Scientist: The target is a YabP family protein from Alicyclobacillus: MDPAEGHDVHIFGRREIEVTGVERLERFDAEAFVIATRAGELSVQGKSLAIKAFDRQTGIIRIEGEIGALLYGDHRRAPRWGRLRP

The starting nanobody, numbered sequentially along its chain, is: QVQLVESGGGVVQTGDSLMLSCTVSGHTFSIAGMGWFRQTPRKQREFVAAISRSGSKTIYGNSVKGRFTVSRDNAKNMVYLRMNSLKPEDTAVYFCAVVGDVVQSTMTENQVLYWGQGTQVTVSS

Here is the predicted structure of the unmutated complex.
């Protein structure tokens, strides 16, 4: 299966979000969770966020709170092909 | 970044009591559950106890229920494990852990987000 197809997001009433395909939780606090997923880095933003559940074997995290935004990080643009930019 | 530091381990005799402490750095303490696991050589880490982020719910492994008490002080970012009536079978490295909230009757190491470095508890006959 395509690794990107193993990542989904389910939002329940803007009070709970379930994220699948989780590889790592990079950092988190009550306003943002930054999650490495199979489909890229996801920032879940909101208020009063807390961890409801996490399971490394299934790759699922559940977050509760007031969900405000979901943002996927763009890949940082590489310099022009084959070289570094200062 | 989350850092967990355990303390309070040592060598005690059967029947003694001991209290472990864990100091948790960062702003993440109050938005996550906390747990204690233990490990002996050649075994997977065994669930010992967990406490919800508010402190209102606690759960225990069957082998320690009635003897151990987990608690937390969210103002001080600390979690504790009071161990009473210690037995030689309790000898292990004890790990503080950041977990999700407490919604089930037990946990496994797969539900741990961050581990402490561990503190040794040795219970002699």
């Amino acid at each position: 299966m395509d690794p990107a197809e193993g990542h989904d997001v389910h939002i329940f009433g803007r009070r709970e979000i379930e994220v699948t395909g989780v590889e790592r939780l990079e950092r988190f606090d009550a306003e943002a969770f930054v999650i490495a997923t199979r489909a890229g880095e996801l920032s879940v933003q909101g208020k009063s966020l807390a961890i409801k559940a996490f399971d490394r074997q299934t790759g699922i995290i559940r977050i509760e709170g007031e969900i405000g935004a979901l943002l996927y990080g763009d890949h940082r643009r590489a310099p022009r092909w084959g070289r570094l930019r200062p | 970044q989350v850092q967990l530091v355990e303390s309070g381990g040592g060598v005690v005799q059967t029947g003694d009591s001991l209290m472990l402490s864990c100091t948790v750095s960062g702003h993440t303490f109050s938005i996550a559950g906390m747990g204690w696991f233990r490990q002996t050589p050649r075994k997977q880490r065994e669930f010992v106890a967990a406490i919800s982020r508010s402190g209102s719910k606690t759960i225990y492994g069957n082998s320690v229920k009635g003897r151990f008490t987990v608690s937390r002080d969210n103002a001080k970012n600390m979690v504790y494990l009071r161990m009473n009536s210690l037995k030689p079978e309790d000898t292990a490295v004890y790990f503080c852990a950041v977990v999700g909230d407490v919604v089930q009757s037990t946990m496994t190491e797969n539900q741990v987000l961050y581990w402490g470095q561990g503190t040794q508890v040795t219970v002699s006959s």

All structures and binding effects here are computed, not measured.

What does the swap I31V do in the binder's CDR1?

Colleague: Computed binding holds level, so the starting design remains the current lead. The shorter valine loses target F33 but still rests against F28, D29, A30 and A50 and keeps the backbone hydrogen bond with I51. Reaching F33 seems dispensable.

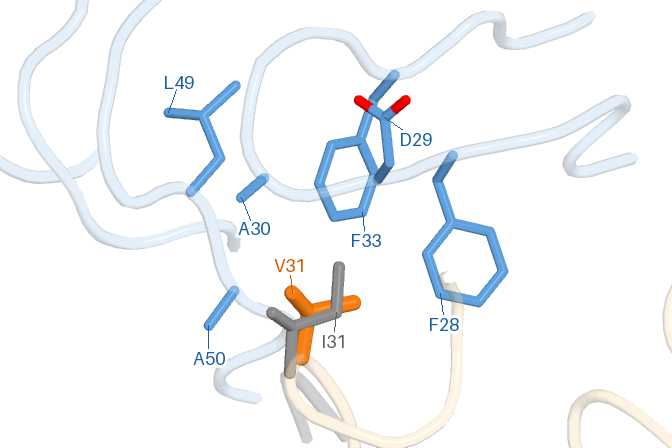
I31V beside target F28, D29, A30, F33 and A50, with the old side chain gray, the new one orange and target residues blue. Each close-up shows one of several predicted models, with close polar atoms joined by dashes; the text goes by what most predictions agree on, which may be fewer bonds.

Scientist: And I31R at the same position?

Colleague: Computed binding goes up, making this the current lead. Arginine also gives up F33, but its long side chain ends in hydrogen-bond donors that reach the target backbone at S48 and L49, a likely source of the gain. Elsewhere, binder A32 meets target F28, while binder D101 loses its backbone bond to I51.

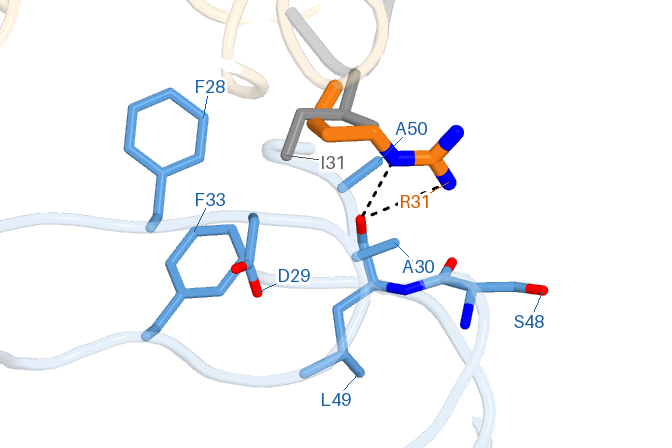
I31R near target F28, S48, L49 and A50.

Scientist: What about G100E in CDR3?

Colleague: The modelled interaction gets much weaker. Glycine only grazes target I51, K52 and A53. Glutamate may be hard to fit there in this design, but the candidate has no reliable bound structure to confirm that.

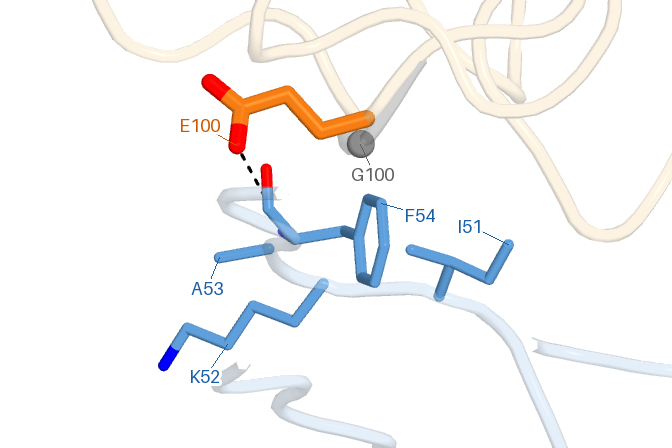
G100E alongside target I51, K52, A53 and F54.

Scientist: How does T106S fare, further along CDR3?

Colleague: Computed binding is essentially unchanged, and threonine stays. Neither residue makes lasting contact with the target.

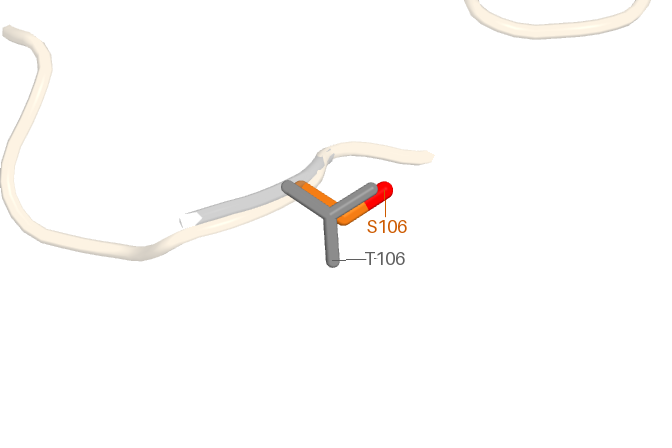
T106S, with no target residue near enough to draw.

Scientist: Suppose H27Q in CDR1 comes with L113V in CDR3.

Colleague: The modelled interaction gets stronger, and both swaps join the current lead. Binder position 27 just brushes target D29 either way. Valine at 113 keeps leucine's hydrophobic contacts with target L25 and F54 but leaves I51. A compact side chain may sit better there, though neither swap is tested alone.

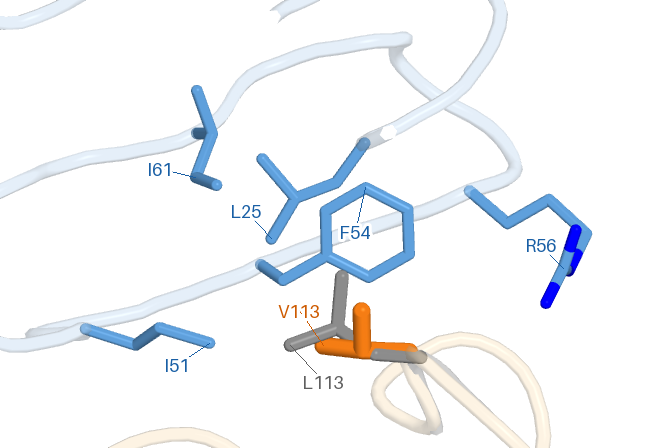
L113V among target L25, I51 and F54.

Scientist: What happens with R31P, plus N110H and Y114Q in CDR3?

Colleague: Computed binding goes down. Proline cannot make arginine's hydrogen bonds to target S48 and L49, and histidine touches Q57 without asparagine's hydrogen bond. Glutamine loses tyrosine's hold on target L25 and F28, and binder T28 also leaves F28. Any of these losses could contribute.

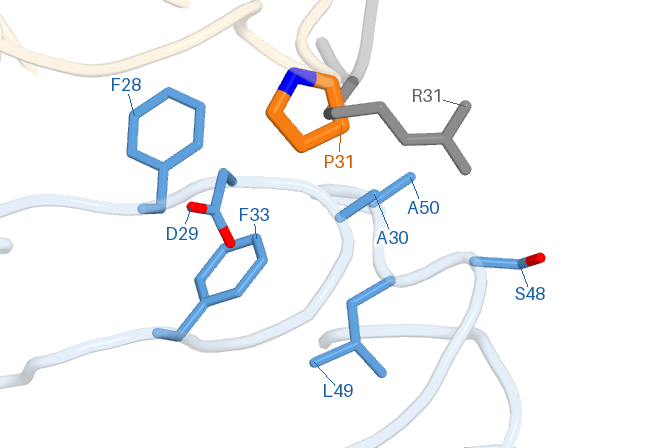
R31P facing target F28, D29, S48, L49 and A50.

Scientist: And a candidate with R31V, V103T and V113L?

Colleague: The modelled interaction is far weaker. Valine retains much of arginine's packing but not its hydrogen bonds to target S48 and L49. Binder position 103, in CDR3, has no stable contact either way, and L113 regains target I51. Undoing swaps at both 31 and 113 plausibly explains the drop.

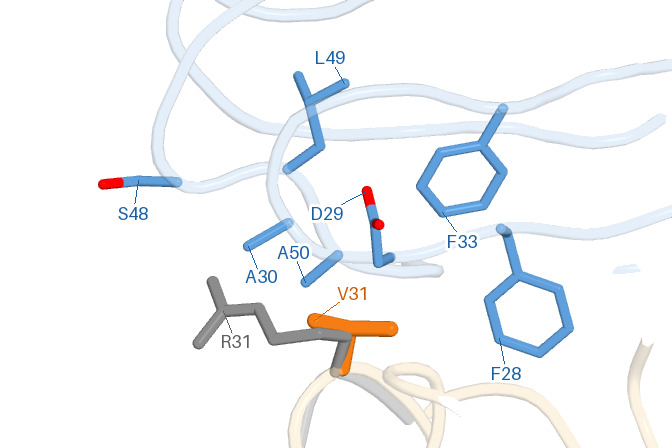
R31V near target F28, A30, S48, L49 and A50.

Scientist: What does R31Q do together with Q111W?

Colleague: Computed binding falls sharply. Glutamine is polar but shorter than arginine, and it misses target D29 and the bonds to S48 and L49. CDR3 position 111 only skims target F54 before and after, so the contacts point toward position 31 without clearing tryptophan.

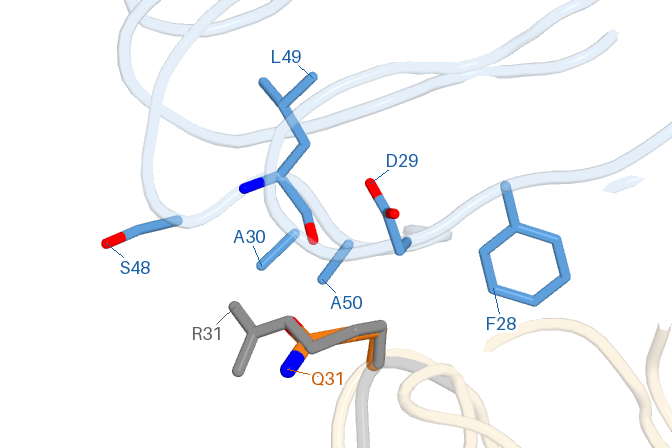
R31Q beside target D29, S48, L49 and A50.

Scientist: How does G100E behave in the current lead?

Colleague: Computed binding stays about the same, so the swap is not kept. Glutamate lies against target A53 and F54 and hydrogen-bonds to the F54 backbone, while binder Q111 gains a bond to target D55. These bring no net benefit. The same swap was costly before H27Q and L113V, so its effect appears to depend on the surrounding sequence.

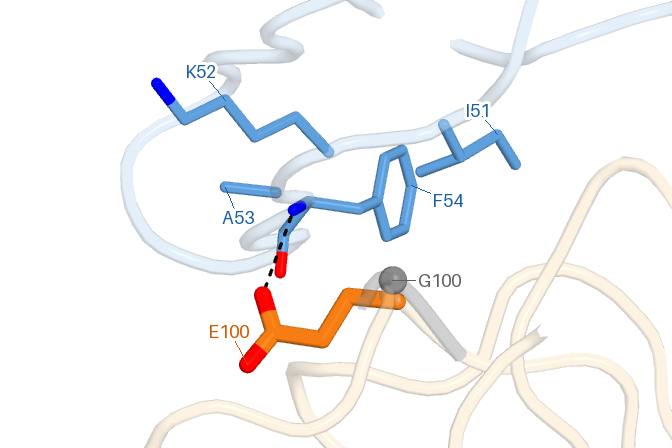
G100E next to target I51, K52, A53 and F54.

Scientist: What about R31V and V113I, with S56G in CDR2?

Colleague: The modelled interaction weakens greatly. Binder position 56 has no lasting contact either way. I113 adds contact with target I51 and a backbone bond to R56, and binder Q111 bonds to D55. However, V31 lacks the bonds to target S48 and L49, and binder A32 leaves I51. More contacts at 113 evidently don't rescue this combination.

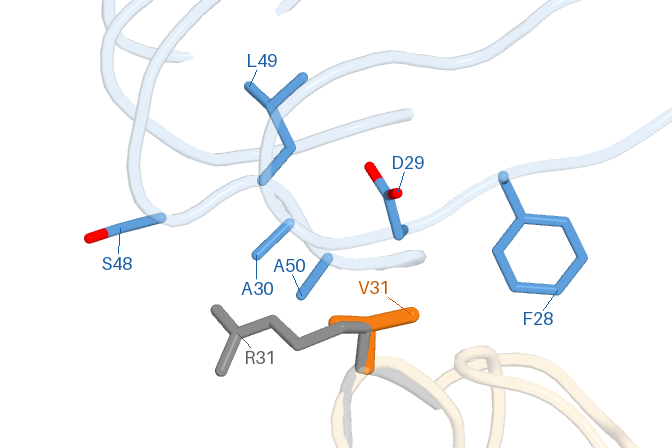
R31V facing target F28, D29, S48 and L49.

Scientist: And G100L, N110I and V113G, all in CDR3?

Colleague: Computed binding drops steeply, and the binder cannot be placed with confidence. Isoleucine lacks the amide suited to bonding with target Q57, glycine has no side chain to offer L25 and F54, and leucine adds bulk at 100. These are only possible causes.

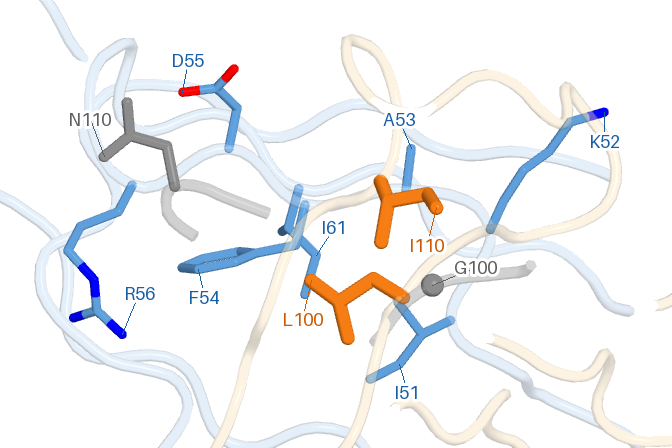
N110I and G100L overlaid on the earlier design's pose, near target A53, F54, D55 and R56.

Scientist: How about one swap in each CDR: T28I, R53L and V99M?

Colleague: That gives a much weaker modelled interaction. Uncharged leucine loses arginine's salt bridge to target E64 and most of its contact with A50. Binder I28 still touches F28, while M99 loses a faint contact with I51. Binder Q111 gains target D55, but R31 leaves D29, A32 leaves I51, and Y114 loses its bond to L25. The salt bridge is a reasonable suspect within a wider disturbance.

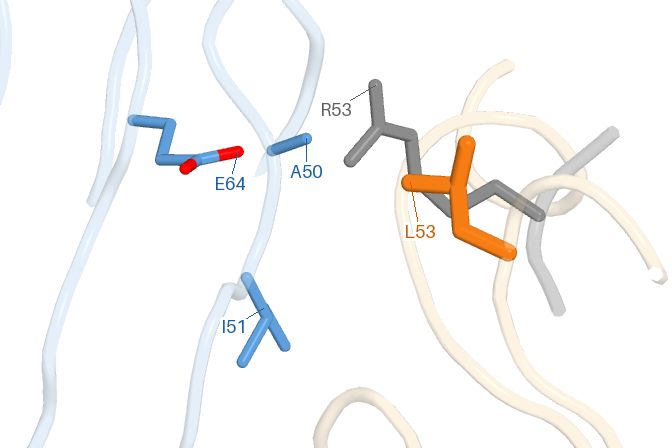
R53L near target A50, I51 and E64.

Scientist: What comes of S56G, G100E and D101E?

Colleague: Computed binding rises, and the current lead takes all three. Binder G56 makes no stable contact, while E100 touches target A53 and bonds to the F54 backbone. In CDR3, E101 keeps aspartate's packing and backbone bond with target K52, but its negative charge is no longer close to target E64. Binder R53 gains a bond to the I51 backbone, and Q111 one to D55. Since G100E alone was neutral in this background, eased repulsion is an attractive explanation, though D101E is never isolated.

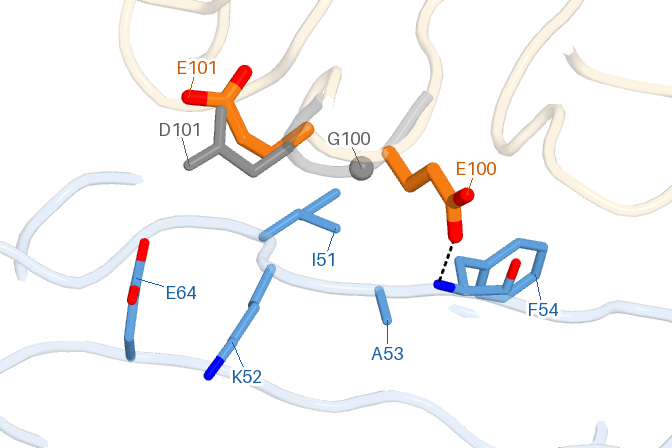
D101E and G100E beside target K52, A53, F54 and E64.

Scientist: What does V113I do by itself?

Colleague: The modelled interaction becomes far weaker. Isoleucine keeps target F54 and gains I51 and a backbone bond to R56, but loses L25. Leucine reached I51 too, so extra bulk here may disturb how the loop sits. The contacts alone don't explain so large a drop.

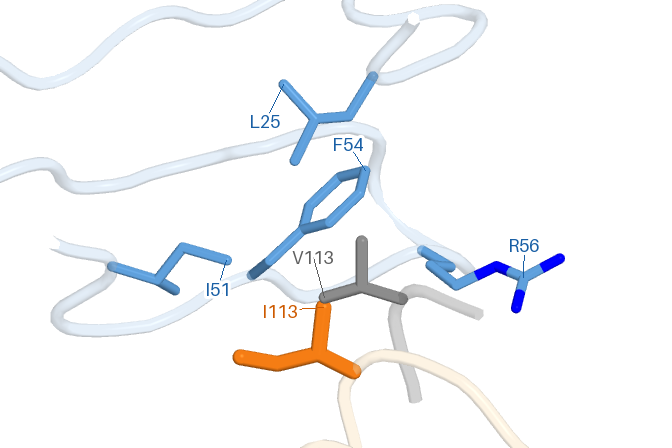
V113I among target L25, I51, F54 and R56.

Scientist: And E100V with N110A and Y114I?

Colleague: Computed binding goes down a long way, with no dependable bound structure. The old residues hydrogen-bond to target F54, Q57 and L25, respectively. Their nonpolar replacements cannot make those side-chain bonds, which may account for the loss.

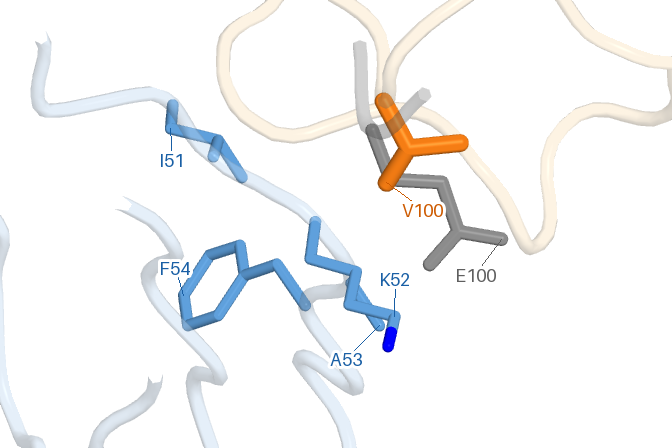
E100V alongside target I51, K52, A53 and F54.

Scientist: What if R31I is paired with R53S?

Colleague: The modelled interaction is much weaker, and the binder's placement is uncertain. Both arginines are gone, presumably taking with them the bonds to target S48 and L49 and the salt bridge to E64.

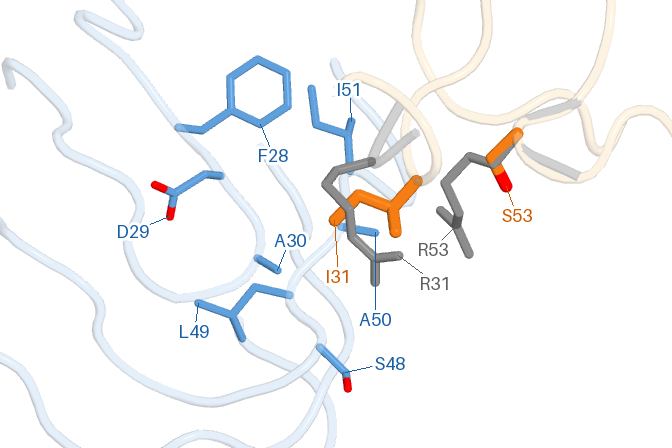
R31I and R53S overlaid on the earlier design's pose, near target S48, L49, A50 and I51.

Scientist: How does a candidate with A32P, V98K and V112L do?

Colleague: Computed binding falls heavily, and no trustworthy complex emerges. A32 in CDR1 and V98 in CDR3 both rest on target F28, whereas binder V112 hardly reaches F54. Proline might distort its loop, and lysine might push charge into a hydrophobic patch.

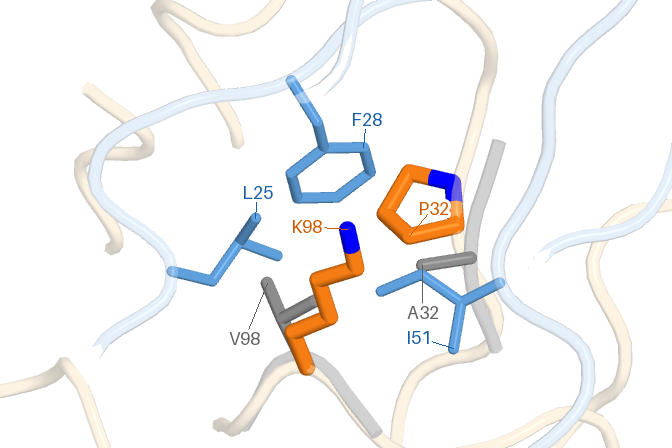
A32P and V98K overlaid on the earlier design's pose, near target L25, F28 and I51.

Scientist: What about T28V, R31H and V98I?

Colleague: There is a large drop in computed binding, and the new contacts are too uncertain to read. Histidine probably cannot match arginine's reach to target S48 and L49, while the other swaps alter side chains that touch target F28.

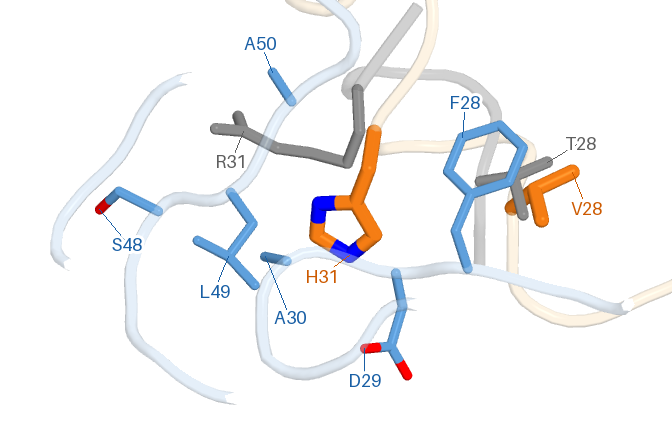
R31H and T28V near target F28, D29, S48 and L49.

Scientist: And Y114V alone?

Colleague: The modelled interaction gets far weaker, leaving no convincing bound arrangement. Tyrosine lies against target F28 and hydrogen-bonds to the L25 backbone. Valine has neither ring nor hydroxyl, so this swap suggests tyrosine matters without showing which feature matters more.

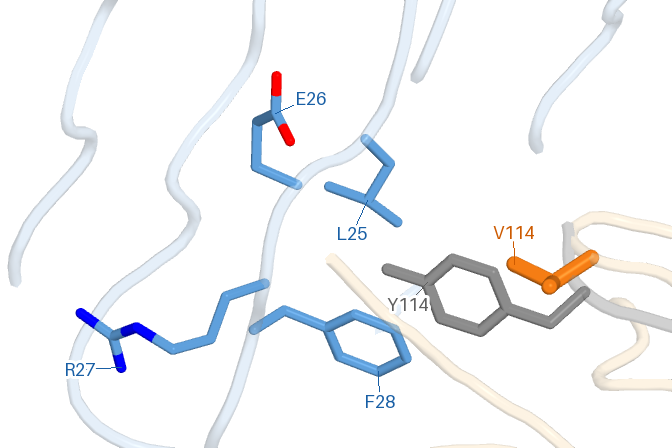
Y114V beside target L25, E26, R27 and F28.

Scientist: Which design is best overall?

Colleague: The one carrying H27Q, I31R, S56G, G100E, D101E and L113V, with far stronger computed binding than the start and a confidently predicted interface: QVQLVESGGGVVQTGDSLMLSCTVSGQTFSRAGMGWFRQTPRKQREFVAAISRSGGKTIYGNSVKGRFTVSRDNAKNMVYLRMNSLKPEDTAVYFCAVVEEVVQSTMTENQVVYWGQGTQVTVSS

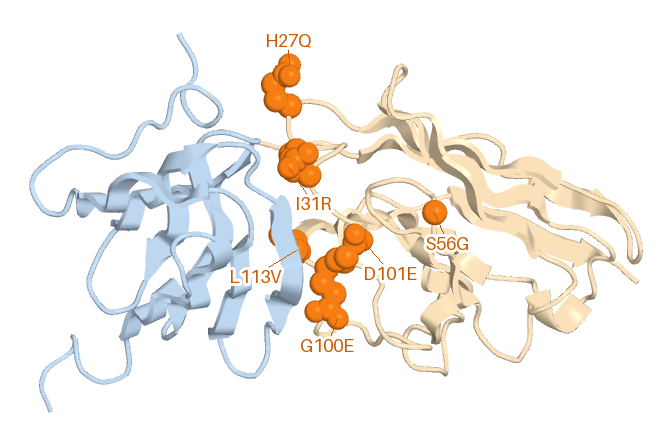
The final complex, with the target pale blue, the binder pale orange and side chains that differ from the start as orange spheres.

Scientist: So what does this target want from a binder?

Colleague: The predictions favor backbone pairing with target I51, K52 and R56 through binder positions 31, 101 and 110. The clearest side-chain preferences are arginine at 31 to reach the S48 and L49 backbone, compact valine at 113 against L25 and F54, and tyrosine at 114 spanning L25 and F28.

Combined swaps more tentatively support binder R53 opposite target E64, glutamates at 100 and 101, asparagine at 110 for target Q57, and small, uncharged residues at 28, 32 and 98 around target F28. The predictions argue against shortening binder R31, enlarging V113, trimming Y114, or making several swaps that strip away side-chain hydrogen bonds.